Biochemist: A lone histidine sits among the helical residues of this site. Our target is a histidine kinase from a Planctomycetota bacterium, possibly just one domain, and the binder is a nanobody, numbered sequentially along its chain.

The target sequence is MKRQTDAHLEALKQELRVTINELNLLHHPVYPGDPKRIREMELMVAELRQAIGERRALLNAPAPSTPHPG

The starting nanobody is EVQLVESGGGLVQAGGSLRLSCVASGIISRTSDMAWYRQPPGNERDWVATIIGRLILYADSVKGRFTVSRDNAKNTLYLQMNSLEPEDTATYYCWDDSRRIWGQGTLVTVSS

Modelled complex:
Amino acid sequence: MKRQTDAHLEALKQELRVTINELNLLHHPVYPGDPKRIREMELMVAELRQAIGERRALLNAPAPSTPHPG
Amino acid sequence: EVQLVESGGGLVQAGGSLRLSCVASGIISRTSDMAWYRQPPGNERDWVATIIGRLILYADSVKGRFTVSRDNAKNTLYLQMNSLEPEDTATYYCWDDSRRIWGQGTLVTVSS
């Protein structure tokens, strides 16, 4: 097992950060965003958090067997 | 029989394009969280791209050149590969996160 960063996990974490930053801008007190856009971004945050958790769990598990044909 | 079946691989010259398909068959074909990976000859499987709901994420090495799309009516995930380079030579695999299963793979060979 490599002790290096996992590119998939890092991409998920980066996208979460970007999405949260954009969501915060949509909650601007003077120029609030479209409510549909806010709900969509909240869903994206939830999906990203779940995917990050699932990826971390997979990376911490014992080496899984590879798929076999048939 | 539950399977992911990739197709569309082949031999192509550098600079060329290919479109891969991954058809999900069987009783649990849900396409909400799926991914493409690739395994270059003699190397480990590398992450290529992931689709999560409406989000599509790409590895840096393919960003701008590869595009993922999905046809939910056909239970099919696509990988459009443009501007192919010899370093893209690999067996490409589809991954279904909900079942934790791999497809059998489709070979892409990019010649210089």

Structural biologist: That histidine is His8. Every structure and outcome here is a prediction, with no affinity measurement behind it. At the start, the binder's Tyr37 and Thr50 hydrogen-bond to His8, while its Trp47 rests against the target's Ala7, His8 and Ala11.

Biochemist: What happens with the binder mutations leucine 55 to glycine in CDR2 and arginine 100 to tyrosine in CDR3?

Structural biologist: Predicted binding is weaker, so the starting design stays. Leu55 covers the target's Met44 and Leu48, whereas Arg100 only grazes its Glu54 and Leu58. The variant cannot be placed reliably, but glycine plausibly leaves that hydrophobic patch bare.

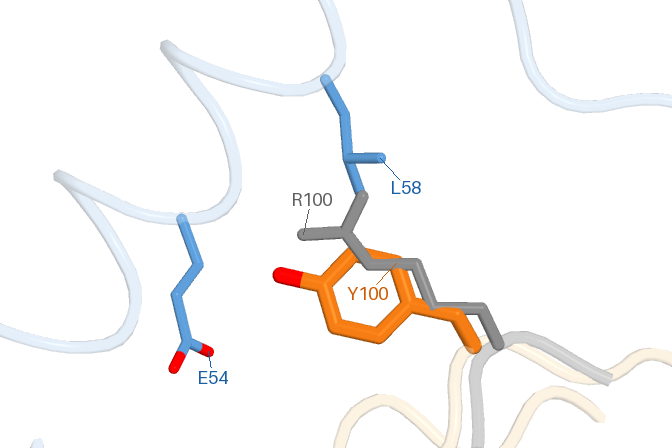
Arginine 100 to tyrosine near the target's Glu54 and Leu58, with the old side chain gray, the new one orange and target residues blue. The close-ups each come from a single predicted structure, whose polar contacts are dashed; the text goes by what most predictions agree on, which may be fewer bonds.

Biochemist: What about serine 29 to glycine and aspartate 33 to glutamine in CDR1, with aspartate 97 to glutamate in CDR3?

Structural biologist: These are predicted to strengthen binding, and all three carry forward. Position 29 makes no stable contact either way. Neither does Asp33, but Gln33 hydrogen-bonds to the target's His8 and Glu54 and lies against Ala51. Asp97 sits near the like-charged Glu54, whereas the longer Glu97 forms a salt bridge with the target's Arg55. Both changes look useful, though their shares cannot be separated.

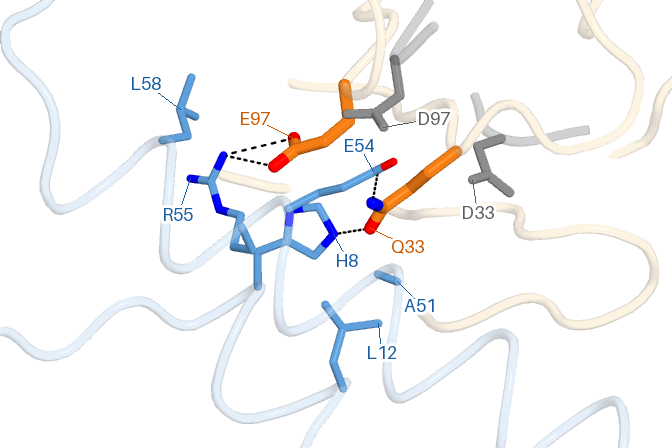
Aspartate 33 to glutamine and aspartate 97 to glutamate, with the target's His8, Ala51, Glu54 and Arg55.

Biochemist: And serine 98 to glutamine with arginine 100 to leucine, both in CDR3?

Structural biologist: The pair is predicted to weaken binding and is dropped. Ser98 hydrogen-bonds to the target's Glu54, which Gln98 merely brushes. Leu100 meets the target's Leu58 as arginine does. The cost may lie in disturbed neighbours: the binder's Trp95 leaves Leu58, and its Gln33 loses the bond to His8.

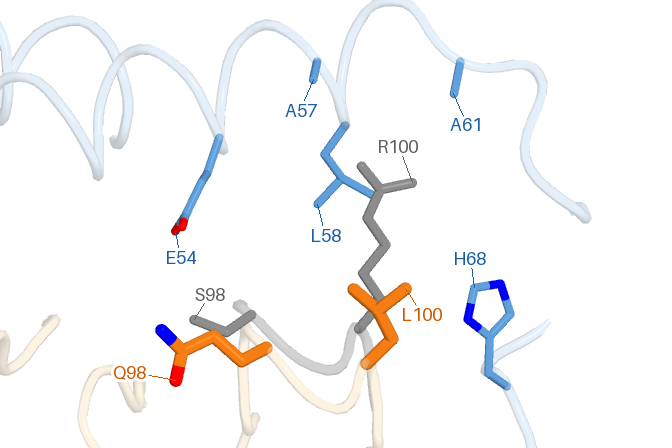
Serine 98 to glutamine and arginine 100 to leucine beside the target's Glu54 and Leu58.

Biochemist: Suppose we take glutamine 33 to asparagine, isoleucine 52 to threonine in CDR2, and glutamate 97 to phenylalanine?

Structural biologist: Predicted binding is far weaker, and none is kept. No credible placement emerges, so I can only infer why. Asparagine may be too short to span the target's His8 and Glu54, threonine offers Ala51 less hydrophobic surface, and phenylalanine cannot form the salt bridge to Arg55.

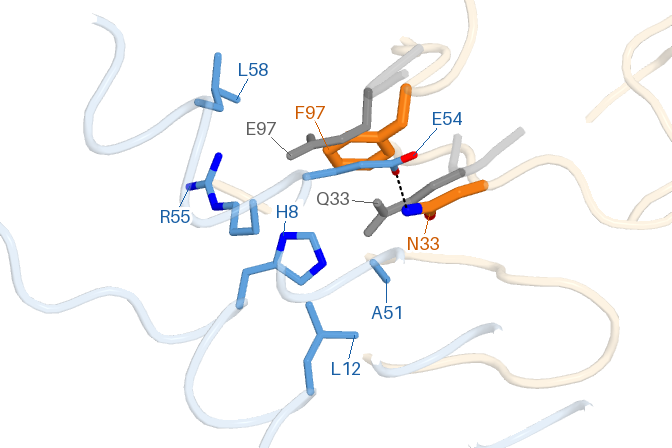
Glutamine 33 to asparagine and glutamate 97 to phenylalanine, with the target's His8, Glu54 and Arg55.

Biochemist: How about threonine 50 to aspartate in CDR2, leucine 55 to methionine and glutamate 97 to aspartate?

Structural biologist: They are predicted to weaken binding relative to the best design so far, which stands. Asp50 preserves the hydrogen bond to the target's His8, and Met55 touches Met44 and Leu48 instead of Glu15 and Leu48. The likelier trouble is Asp97, which gives up the target's Arg55 and again sits near Glu54, acid against acid.

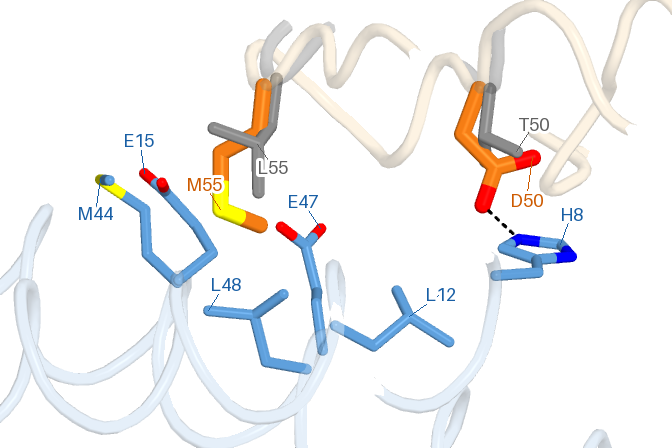
Threonine 50 to aspartate and leucine 55 to methionine, with the target's His8, Glu15, Met44 and Leu48.

Biochemist: What do threonine 50 to serine and isoleucine 52 to arginine do?

Structural biologist: Predicted binding is essentially unchanged, and neither is adopted. Ser50 retains the bond to the target's His8. Arg52 keeps isoleucine's contact with Ala51 and adds salt bridges to Glu47 and Glu54. However, the binder's Gln33 and Tyr37 both lose their bonds to His8, perhaps cancelling that gain.

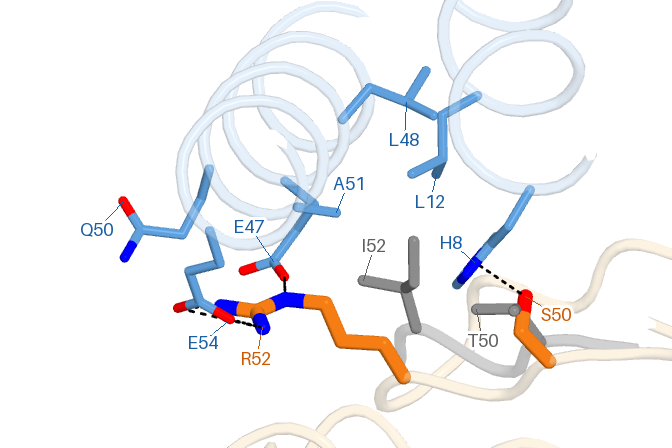
Threonine 50 to serine and isoleucine 52 to arginine, with the target's His8, Glu47, Ala51 and Glu54.

Biochemist: And glutamate 97 to arginine with serine 98 to lysine?

Structural biologist: Predicted binding is much weaker, so both are discarded. Arg97 abandons the target's Arg55 for salt bridges with Glu47 and Glu54, while Lys98 loses serine's bond to Glu54 and finds no lasting partner. The binder shifts, and its Gln33 loses its bond to His8 and its contact with Ala51. New salt bridges apparently cannot repay the disrupted arrangement.

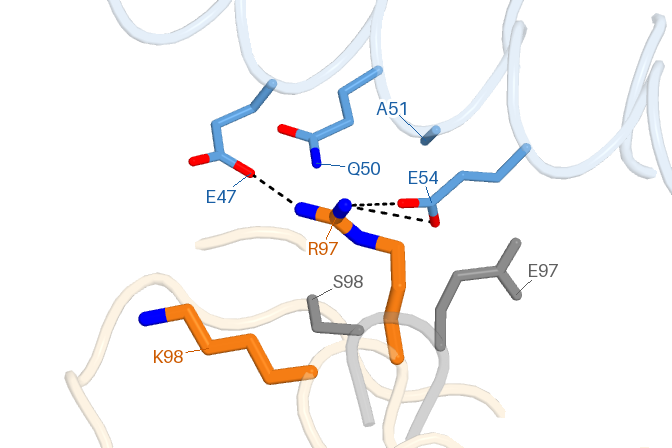
Glutamate 97 to arginine and serine 98 to lysine near the target's Glu47 and Glu54, with the old binder laid onto the new pose.

Biochemist: What of leucine 55 to isoleucine, tryptophan 95 to tyrosine in CDR3, and glutamate 97 to glutamine?

Structural biologist: This set is predicted to weaken binding and is left behind. Ile55 adds the target's Met44 to leucine's contacts, and Tyr95 still meets Leu58. Gln97 has glutamate's length without its charge, and the bridge to the target's Arg55 disappears. That seems the likeliest cost, though Gln33 also loses its bond to His8.

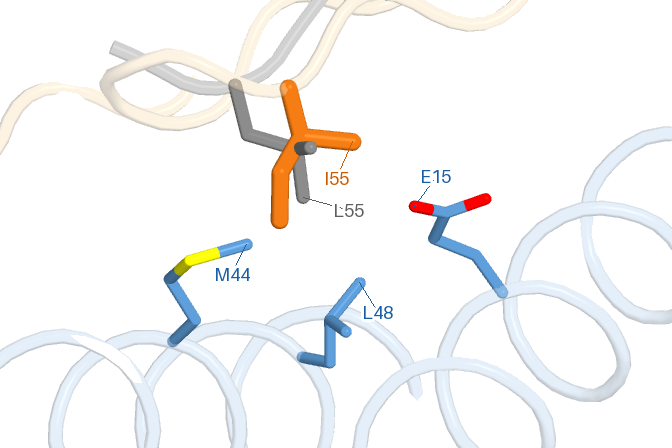
Leucine 55 to isoleucine, with the target's Glu15, Met44 and Leu48.

Biochemist: What if isoleucine 52 to valine accompanies leucine 55 to isoleucine?

Structural biologist: Predicted binding is stronger, making this the best design so far. The smaller Val52 still covers the target's Ala51. Ile55 lies on Met44 and Leu48, where leucine lies on Glu15 and Leu48, so its partners are now both hydrophobic. That may be a better match, although neither mutation is tested alone.

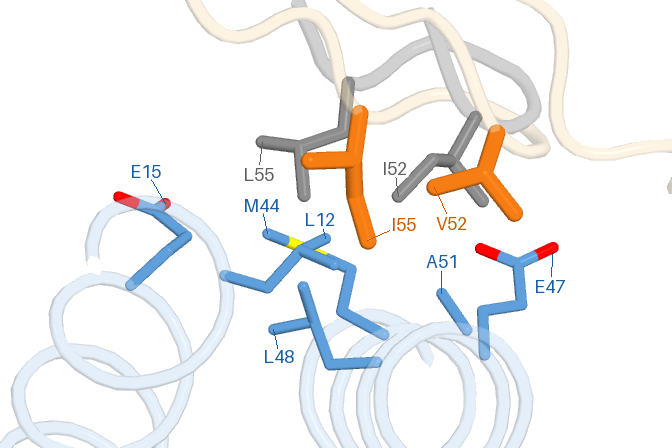
Isoleucine 52 to valine and leucine 55 to isoleucine, with the target's Glu15, Met44, Leu48 and Ala51.

Biochemist: From there, isoleucine 55 to asparagine with arginine 100 to phenylalanine?

Structural biologist: Together they are predicted to weaken binding, and neither stays. Asn55 still touches the target's Met44 and Leu48, adding hydrogen bonds to Glu47 and the Met44 backbone. Phe100 keeps the contact with Leu58. The contacts do not explain the decline, though burying an amide against hydrophobic residues could cost more than its bonds return.

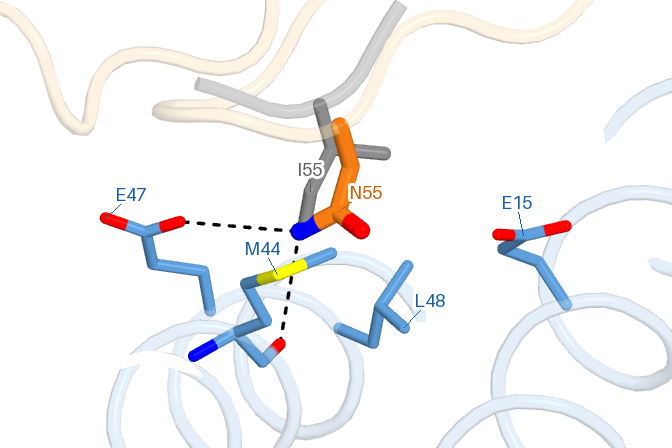
Isoleucine 55 to asparagine, with the target's Met44, Glu47 and Leu48.

Biochemist: How do glycine 53 to asparagine and arginine 54 to lysine in CDR2 fare, along with serine 98 to glycine?

Structural biologist: They are predicted to strengthen binding, and all are retained. Gly53 hardly reaches the target's Glu47, whereas Asn53 rests against it and forms a hydrogen bond; Val52 now touches it too. Lys54 gives up arginine's contact with the target's Met44, and Gly98 forfeits the bond to Glu54. The gains around Glu47 plausibly outweigh those losses.

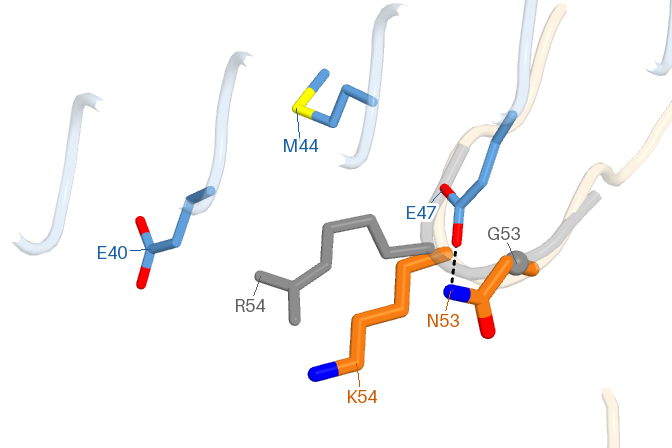
Glycine 53 to asparagine and arginine 54 to lysine, with the target's Met44 and Glu47.

Biochemist: And valine 52 to isoleucine with isoleucine 55 to methionine?

Structural biologist: Predicted binding is weaker, so the best design so far holds. Val52 sits against the target's Glu47 and Ala51, but Ile52 only skims them despite being larger. Met55 meets Met44 and Leu48 just as isoleucine does. The compact pair may simply fit more snugly.

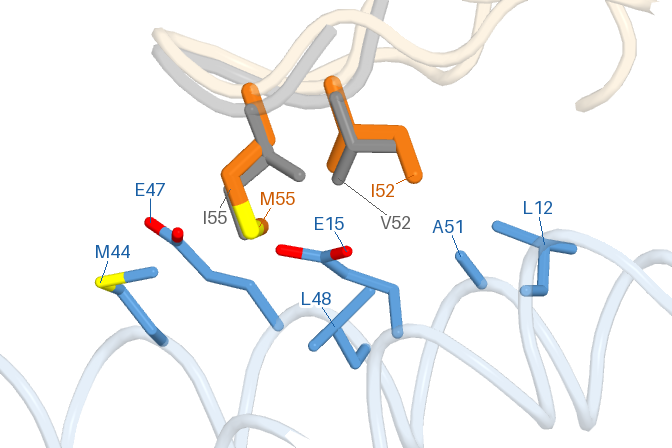
Valine 52 to isoleucine and isoleucine 55 to methionine, with the target's Met44, Glu47, Leu48 and Ala51.

Biochemist: What about glutamine 33 to aspartate with leucine 57 to threonine in CDR2?

Structural biologist: This design is predicted to weaken binding greatly and is set aside. Its position on the target is uncertain. Gln33 bonds to the target's His8, Glu54 and Ala51 backbone; aspartate is shorter, lacks the amide donor and could repel Glu54. Threonine may also cover less of the target's Ala11, Leu12 and Glu15 than Leu57 does.

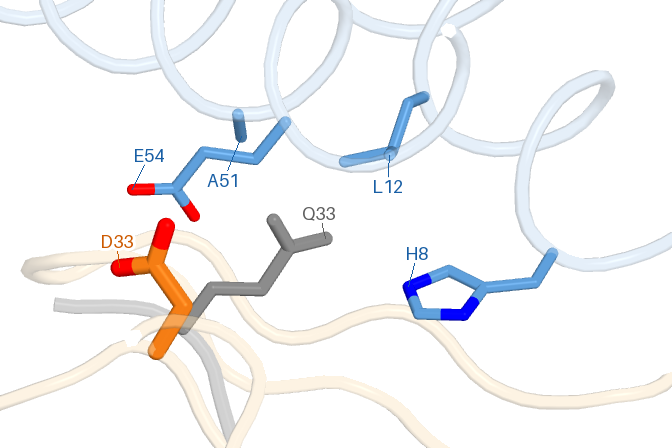
Glutamine 33 to aspartate near the target's His8, Ala51 and Glu54, with the variant laid onto the earlier design's pose.

Biochemist: What comes of arginine 30 to leucine in CDR1 and isoleucine 56 to threonine in CDR2?

Structural biologist: Predicted binding is stronger, and both join the best design so far. Neither position touches the target consistently, before or after, so contacts offer no explanation. An effect on loop shape is only a guess.

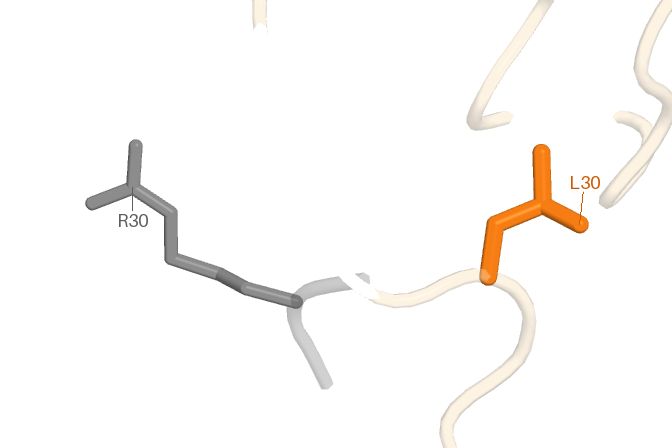
Arginine 30 to leucine, with the old binder laid onto the new pose and no target residue close enough to draw.

Biochemist: And alanine 35 to serine in CDR1 with glutamate 97 to lysine?

Structural biologist: Predicted binding is far weaker, and both are rejected. Ala35 only brushes the target's His8, while Glu97 pairs with its Arg55. The variant has no dependable pose, but lysine would presumably turn that attraction into repulsion.

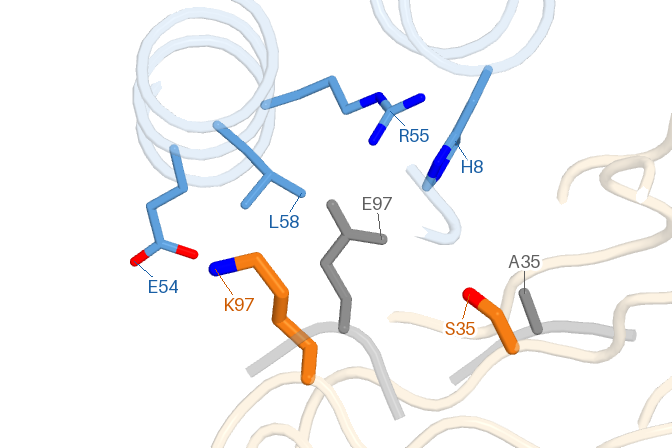
Alanine 35 to serine and glutamate 97 to lysine, with the target's His8, Glu54 and Arg55.

Biochemist: How about isoleucine 55 to arginine with arginine 100 to serine?

Structural biologist: These are predicted to weaken binding and are not kept. The binder's new Arg55 retains the target's Met44 and forms a salt bridge with Glu15, but leaves Leu48. Ser100 scarcely reaches the target's Leu58, and Trp95 loses it too, although Glu97 now touches it. Reduced cover of these two leucines probably outweighs the bridge.

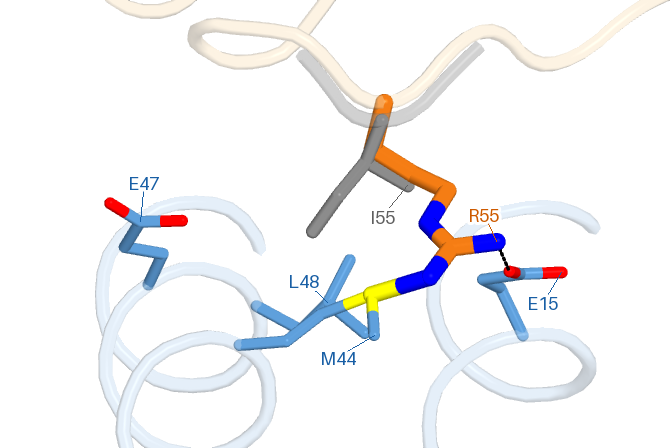
Isoleucine 55 to arginine, with the target's Glu15, Met44 and Leu48.

Biochemist: Which design comes out best overall?

Structural biologist: The one that gains Leu30 and Thr56 on top of the earlier retained mutations. Its predicted binding is far stronger than the starting design's, with a confidently modelled interface.

Its sequence is EVQLVESGGGLVQAGGSLRLSCVASGIIGLTSQMAWYRQPPGNERDWVATIVNKITLYADSVKGRFTVSRDNAKNTLYLQMNSLEPEDTATYYCWDEGRRIWGQGTLVTVSS

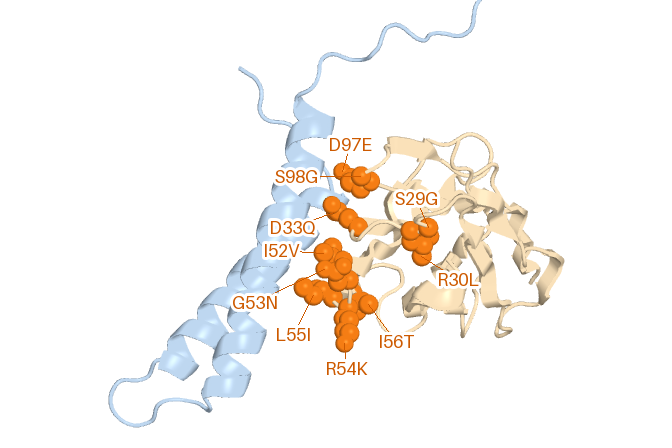
The whole final complex, with the target pale blue, the binder pale orange and side chains differing from the start as orange spheres.

Biochemist: So what does this target want from a binder?

Structural biologist: The predictions favor hydrogen-bonding partners around its His8, supplied by the binder's Gln33, Tyr37 and Thr50, with Gln33 long enough to reach the target's Glu54 too. They favor glutamate at binder position 97 facing the target's Arg55, and Asn53 bonding to its Glu47.

Around those, they favor close packing: the binder's Trp47 on Ala7, His8 and Ala11, Leu57 on Ala11, Leu12 and Glu15, compact Val52 on Glu47 and Ala51, Ile55 on Met44 and Leu48, and Trp95 and Arg100 on Leu58.

Since mutations come in groups, individual blame remains an inference. Still, the predictions argue against shortening binder residue 33, against shortening, neutralizing or reversing the charge of residue 97, and against glycine or polar side chains at 55. Extra salt bridges bring no predicted benefit in designs that lose bonds to His8 or hydrophobic cover.